The target is a YybH family protein from Nocardia fluminea: MLAAITGVFGRLEAALTAKDAAAFDSVFTDDVVFVNPAGSVFLSWDELHAYHLAAMGKMPDAEAHFEILAMRCLAGGHAIVTVEQTLRTPDFSVTNRGTWVFTERDGTWWVCSVHNMNLAGSADGNAA

The starting binder is a nanobody of 116 residues: QVQLVESGGGLVRTGGSLRLSCAASGSRFGILFTKWYRQAPGLQREWIATIYRSGKAEYASSVEGRFTGSRENEETVYLYLNNLEPEDTAVYYCEVVIAGTGDRYWGQGTQVTVSS

This is the structural model for those sequences.
Amino acid sequence: MLAAITGVFGRLEAALTAKDAAAFDSVFTDDVVFVNPAGSVFLSWDELHAYHLAAMGKMPDAEAHFEILAMRCLAGGHAIVTVEQTLRTPDFSVTNRGTWVFTERDGTWWVCSVHNMNLAGSADGNAA
Amino acid sequence: QVQLVESGGGLVRTGGSLRLSCAASGSRFGILFTKWYRQAPGLQREWIATIYRSGKAEYASSVEGRFTGSRENEETVYLYLNNLEPEDTAVYYCEVVIAGTGDRYWGQGTQVTVSS
Repeated sequence: MLAAITGVFGRLEAALTAKDAAAFDSVFTDDVVFVNPAGSVFLSWDELHAYHLAAMGKMPDAEAHFEILAMRCLAGGHAIVTVEQTLRTPDFSVTNRGTWVFTERDGTWWVCSVHNMNLAGSADGNAA
Repeated sequence: QVQLVESGGGLVRTGGSLRLSCAASGSRFGILFTKWYRQAPGLQREWIATIYRSGKAEYASSVEGRFTGSRENEETVYLYLNNLEPEDTAVYYCEVVIAGTGDRYWGQGTQVTVSS
């Protein structure tokens, strides 16, 4: 479980750094619920993908990093992961934190819910 | 190993219809979304449709209203070509993106020929 979920975040880092919305969104369920750091809500994979295409098209070149701060395993093949997301450029970095809910389906871990938030006093985040 | 097969092309008269199929076998997680392209002789490859995971579709203006994309299941997408014109003569390609990985695959192409 930990190794598999860590692997998912590794793929998300690579995809976000490459600004590859298709690769990034390949880990979400059809019915994902996603709240971005600014509080916008996306209620399906299609809505989330449209948002990521637009947002990644506006991003400066940056290196993405996800750090797992905590993980709680739940019965029935679910996990709640507290994660810190950082985008770094040579000139600045922006950081948000979020709660990510994973569900296991046929031996693979998928993301079904995300609630990201900007840290107090940080710039308006539009990272995934 | 994912293998992508396009089919359904052929020779049809002006005003006729065809159904193209794009099937991705060997995928553990199925198709995330599909893009359709076509290439007429002597021209550049042209995007014509995207069929999303939900089954929603977007179309190039040149085909909107005549072509309809649909998702049959996790492995197969159809493109219905209606009211065909000689200008629609081309090799049609599908590109699929695989769920869970984001890997991209192209089909080999299927010929559509529209006669006067």

The site on the target combines helical residues, including R11, A22, S26, W45, D46 and H49, with a strand bearing T108 to W110 and the loop aspartates D20, D30 and D106. Numbering is sequential along each chain and follows no antibody scheme. Each mutant of the binder is made from, and compared with, the best design so far, called the reference. All structures and outcomes are computed predictions, untested by experiment.

Against the target, R28K with G100H makes for a far better predicted binder. In CDR3, G100 hydrogen-bonds to target R11 and S26 through its backbone. Histidine keeps those bonds, adds others to R11 and the backbone of target W109, and rests against target T108 and W110. In CDR1, K28 bonds to T108, whereas R28 reaches the backbone of target D106. Binder Y52 gains contact with target W45, while binder R53 loses several interactions, including its salt bridge to target D30. The ring probably fills space that glycine leaves empty, though neither substitution is tested alone. Both enter the reference.

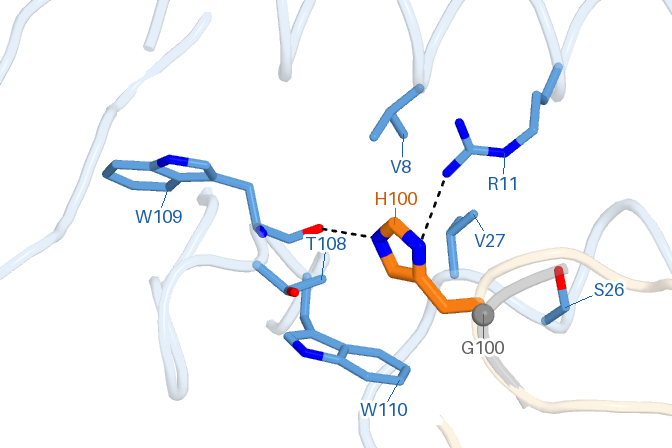
G100H, with the old residue in gray, the new in orange, and target V8, R11, S26, V27, T108, W109 and W110 in blue. These views use one predicted model apiece and draw its polar contacts as dashes; the discussion ignores those that don't recur across predictions.

With T101S and G102P applied, predicted binding is greatly reduced. Binder T101 only grazes target R11 and S26, but the backbone of G102 hydrogen-bonds to S26. The mutant has no reliable pose, so its contacts are unknown. Proline restricts the backbone and lacks an amide hydrogen, either of which could disturb this part of CDR3.

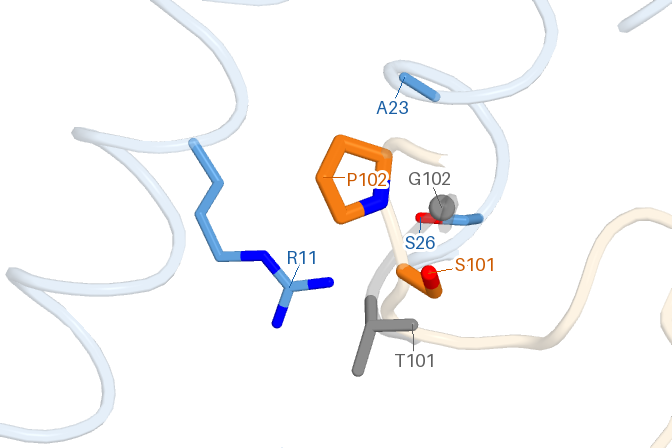
T101S and G102P beside target R11, A23 and S26.

As long as S54L and R104Y are included, the binder is expected to track the reference closely. Binder S54 trades its hydrogen bond to target D46 for leucine packing against target D30 and D46. At binder position 104, the salt bridge to target D20 becomes a hydrogen bond with ring packing. Gains and losses may cancel, and neither substitution is kept.

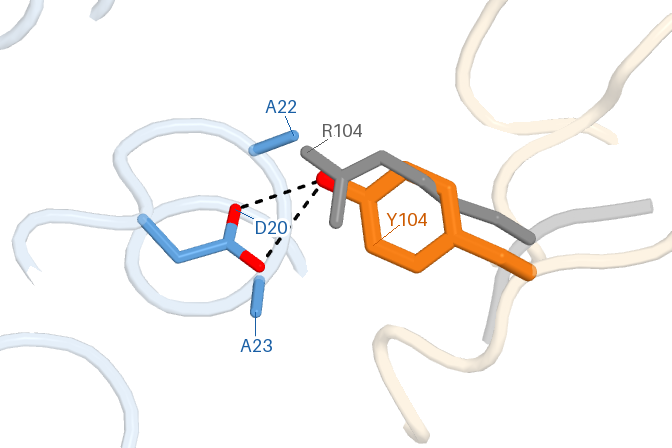
R104Y beside target D20, A22 and A23.

Relative to the reference, L32A with Y52G is predicted to leave a poorer binder. Both original side chains lie against target W45, whereas alanine scarcely reaches it and glycine only brushes target D46. New contacts elsewhere, including the salt bridge from binder R53 to target D30, apparently cannot repay the lost hydrophobic cover on the indole.

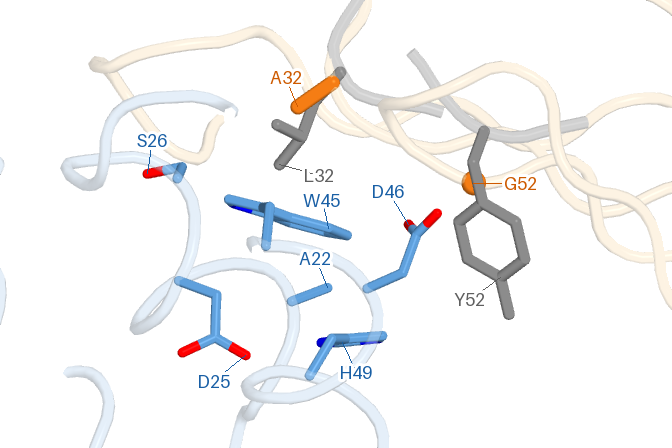
L32A and Y52G beside target S26, W45, D46 and H49.

For the mutant carrying S54R, A99E and G102L, the computed verdict is strongly detrimental. In the reference, S54 bonds to target D46, A99 rests on target W110, and G102 bonds to target S26. The mutant cannot be placed with confidence. Arginine might suit the acidic D46, but a carboxylate beside W110 or added bulk at 102 could outweigh that attraction.

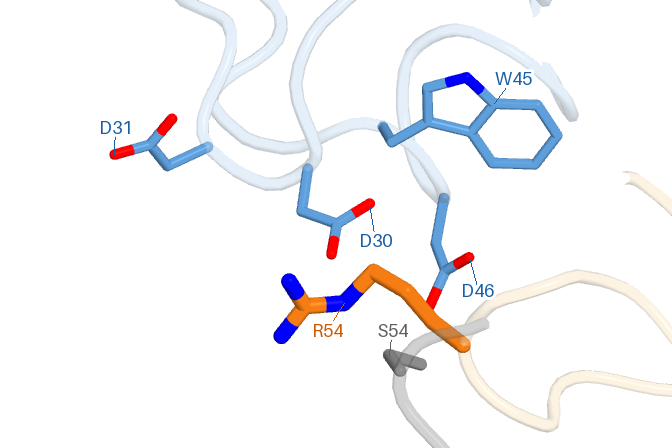
S54R beside target D30, D31, W45 and D46.

F33V with G102F makes for a far worse modelled binder, with no dependable pose. The first substitution removes a ring that lies against target A22, and the second adds one where the binder backbone approaches target S26. Lost packing and crowding are both plausible causes.

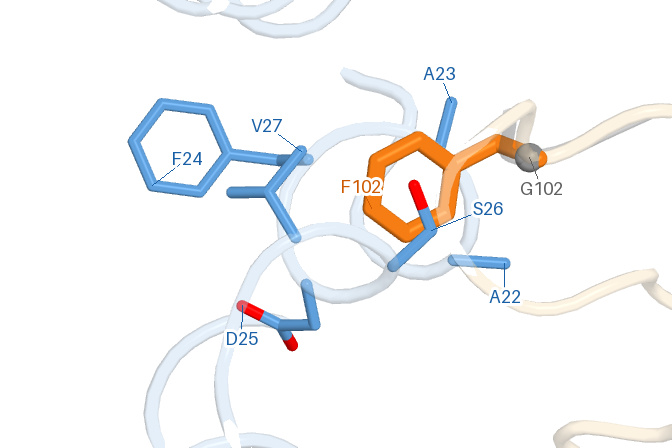
G102F, with the mutant laid onto the reference pose, beside target A22 through V27.

With S54D and V97F applied, binding is expected to fall sharply. No trustworthy complex emerges, but the old contacts suggest two difficulties. Aspartate puts a negative charge where serine bonds to the acidic target D46, and phenylalanine needs more room than the valine that fits against target A22.

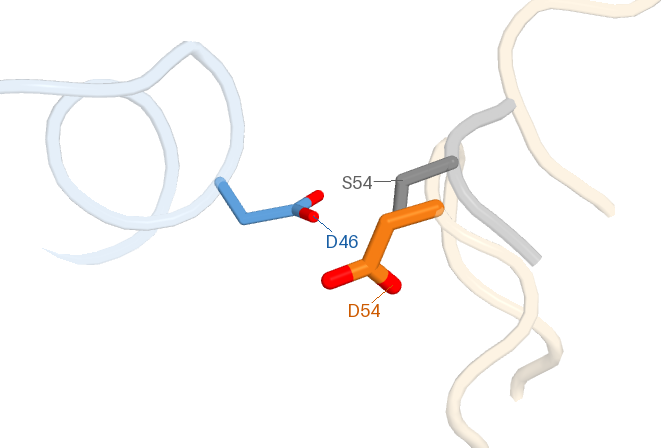
S54D beside target D46.

Carrying L32E alone, the binder is predicted to underperform the reference by a wide margin. Leucine nestles against target S26 and W45, while the glutamate mutant finds no convincing pose. The likely cost is that of stripping water from a carboxylate to set it against an indole ring.

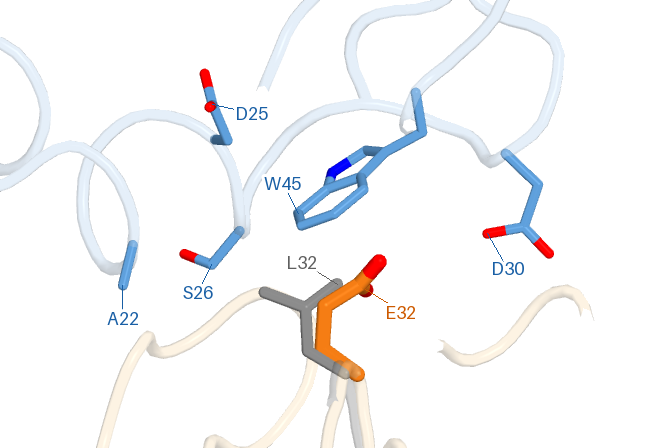
L32E beside target A22, D25, S26, D30 and W45.

Against the reference, A57T with R104H is predicted to give a better binder. Histidine replaces the salt bridge to target D20 with a hydrogen bond and packing, and neither residue at binder position 57 makes lasting contact. Tyrosine at 104 makes similar contacts without a gain when paired with S54L, so contacts alone do not explain the result. Both substitutions join the reference.

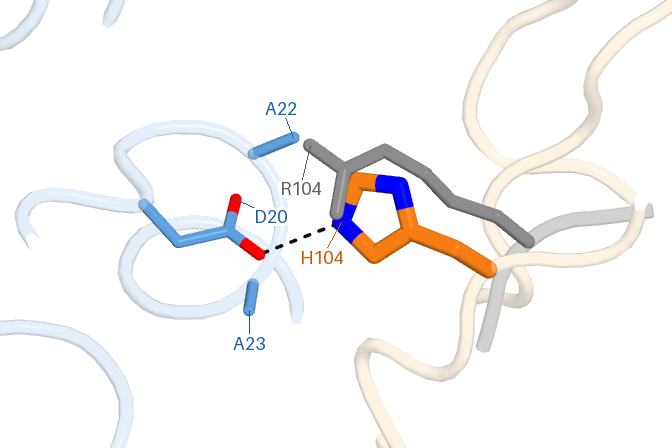
R104H beside target D20, A22 and A23.

The predicted effect of F29I with I98K is detrimental. Binder F29 spans target T108 and W110, but isoleucine retains only W110, which suggests that a broad ring covers the strand better. Binder residue 98 has only a glancing contact with target S26 in either form, leaving the role of the new charge unclear.

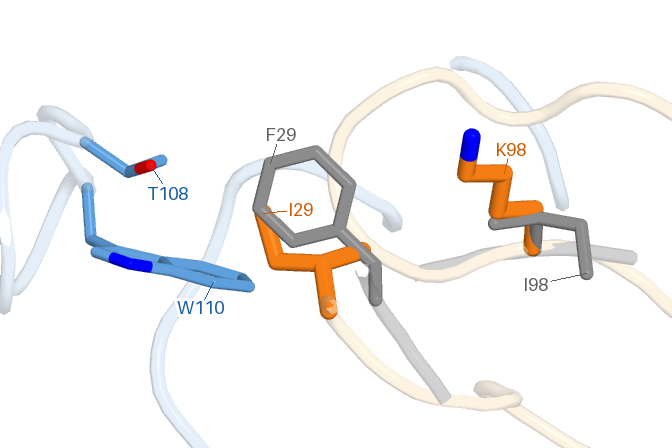
F29I and I98K, with target T108 and W110.

Together, L32I, F33L and T101S make for a better predicted binder and are carried forward. I32 keeps the packing on target S26 and W45, L33 loosens the contact with target A22, and S101 remains peripheral. In CDR2, Y52 leaves W45, while R53 settles against target D30 and W45 and bonds to the backbone of target F28. That rearrangement may contribute. Tolerance of S101 here also points to proline as the problem in the earlier T101S and G102P pair.

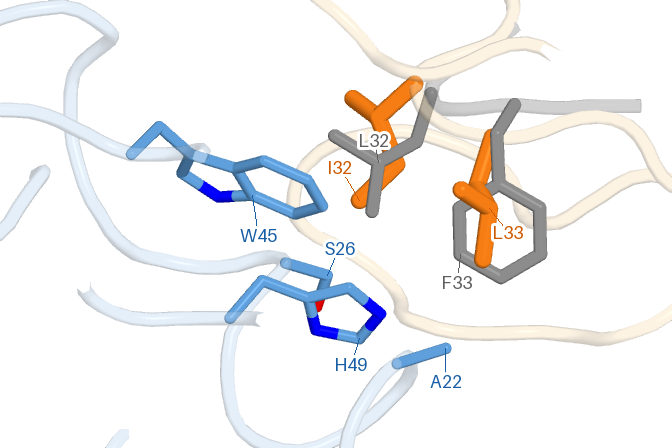
L32I and F33L beside target A22, S26, W45 and H49.

With I32D and Y52E applied, modelled binding is much reduced and the pose changes. In the reference, I32 lies on target S26 and W45, and Y52 on target H49. Afterward, D32 merely skims target T108 and W110, and E52 has no stable partner. Carboxylates seem poorly matched to an aromatic patch bordered by aspartates.

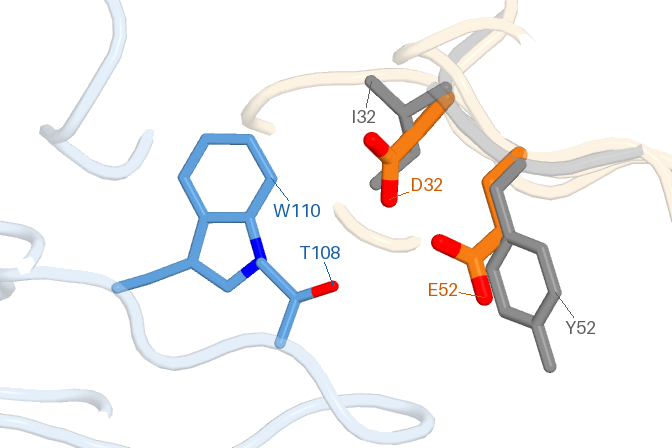
I32D and Y52E, with the old binder laid onto the new pose, and target T108 and W110.

With I32L included, the binder is expected to outbind the reference, and the mutant takes its place. Both isomers contact target S26 and W45, so the advantage probably lies in the shape of leucine, which branches farther from the backbone. Binder Y52 returns to W45 as R53 leaves it, K28 gains packing on target D106, and A99 loses contact with target W110. This reversion implies that the earlier gain comes from F33L, T101S or both.

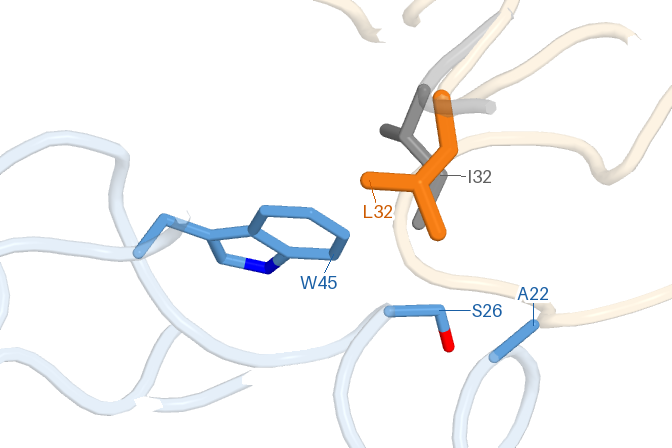
I32L beside target A22, S26 and W45.

Compared with the reference, L33W is predicted to leave a far poorer binder. Leucine sits lightly near target A22, W45 and H49, whereas tryptophan presses on A22 and hydrogen-bonds to H49. Meanwhile, binder H100 loses its backbone bond to target R11. The large ring may win local contacts by disturbing the fit elsewhere.

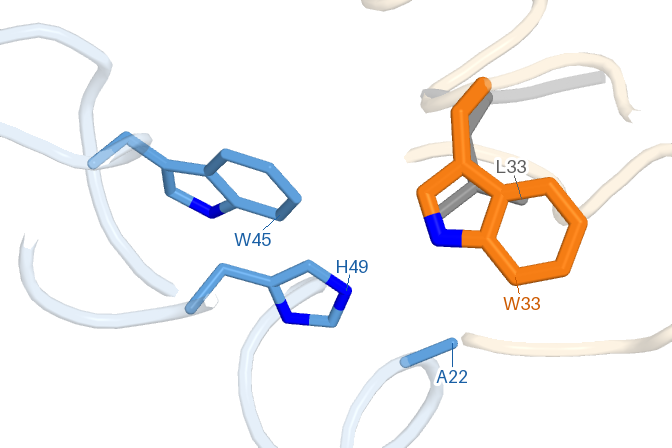
L33W beside target A22, W45 and H49.

For F29R with S101P, the computed verdict is strongly unfavorable. R29 retains packing on target T108 and W110 and adds a hydrogen bond to T108. P101 engages target R11 and S26 more closely than serine does. Binder K28, however, loses its hold on target D106 and T108. Adjacent positive charges or a stiffened CDR3 could be responsible.

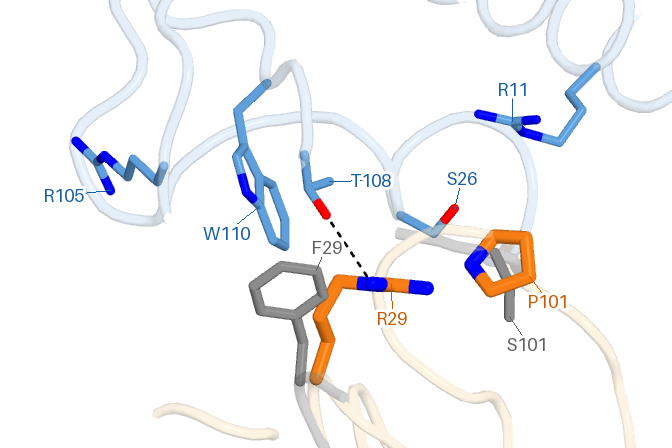
F29R and S101P beside target R11, S26, R105, T108 and W110.

L32F with G102H makes for a far worse predicted binder, whose placement is uncertain. Both original residues meet target S26, leucine by packing and glycine by a backbone bond, so two rings may crowd that spot. Every mutant replacing G102 fares very badly, although each also carries another substitution.

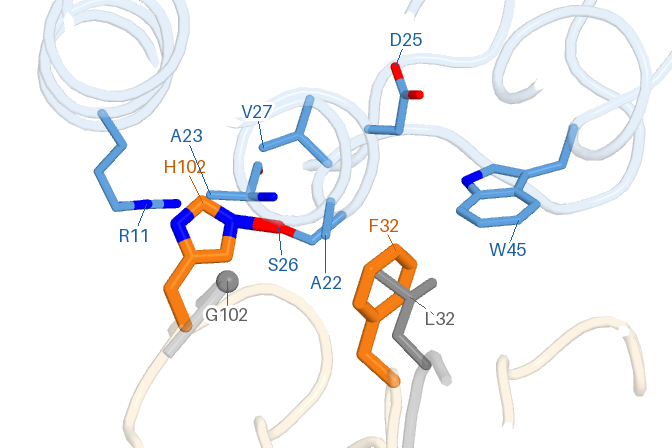
L32F and G102H beside target R11, A22, S26 and W45.

The best design carries R28K, F33L, A57T, G100H, T101S and R104H, has a confidently modelled interface, and is predicted to bind far better than the start: QVQLVESGGGLVRTGGSLRLSCAASGSKFGILLTKWYRQAPGLQREWIATIYRSGKTEYASSVEGRFTGSRENEETVYLYLNNLEPEDTAVYYCEVVIAHSGDHYWGQGTQVTVSS

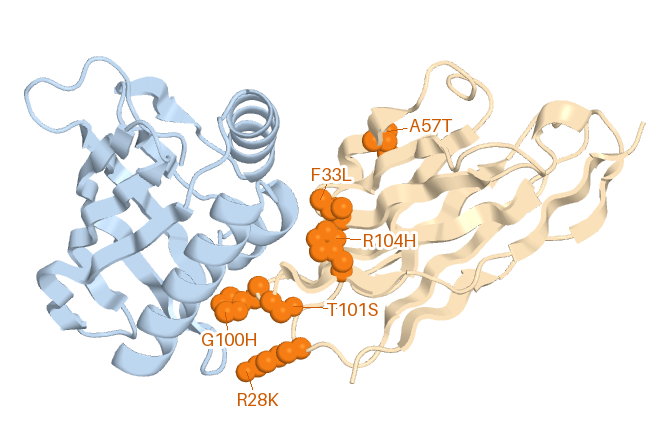
The final complex, with the target pale blue, the binder pale orange, and side chains that differ from the start as orange spheres.

The predictions favor a binder whose CDR3 backbone hydrogen-bonds to target S26, with histidine at 100 linking target R11 to the T108 to W110 strand and glycine retained at 102. Binder F29 covers that strand, and K28 bonds to target D106 and T108. Around target W45, the preferred residues are leucine at 32, ahead even of isoleucine, and tyrosine at 52. Moderately sized L33 and V97 suit the space near target A22, while binder R53, S54 and H104 supply polar partners for target D30, D46 and D20, respectively.

The predictions disfavor acid at binder position 32 and tryptophan at 33, each shown by a single substitution. Combined mutants also argue against shrinking 32 and 52, placing acids at 52, 54 or 99, replacing F29 or G102, and enlarging 32 or 97. Extra local contacts appear to help only when the rest of the interface can accommodate them.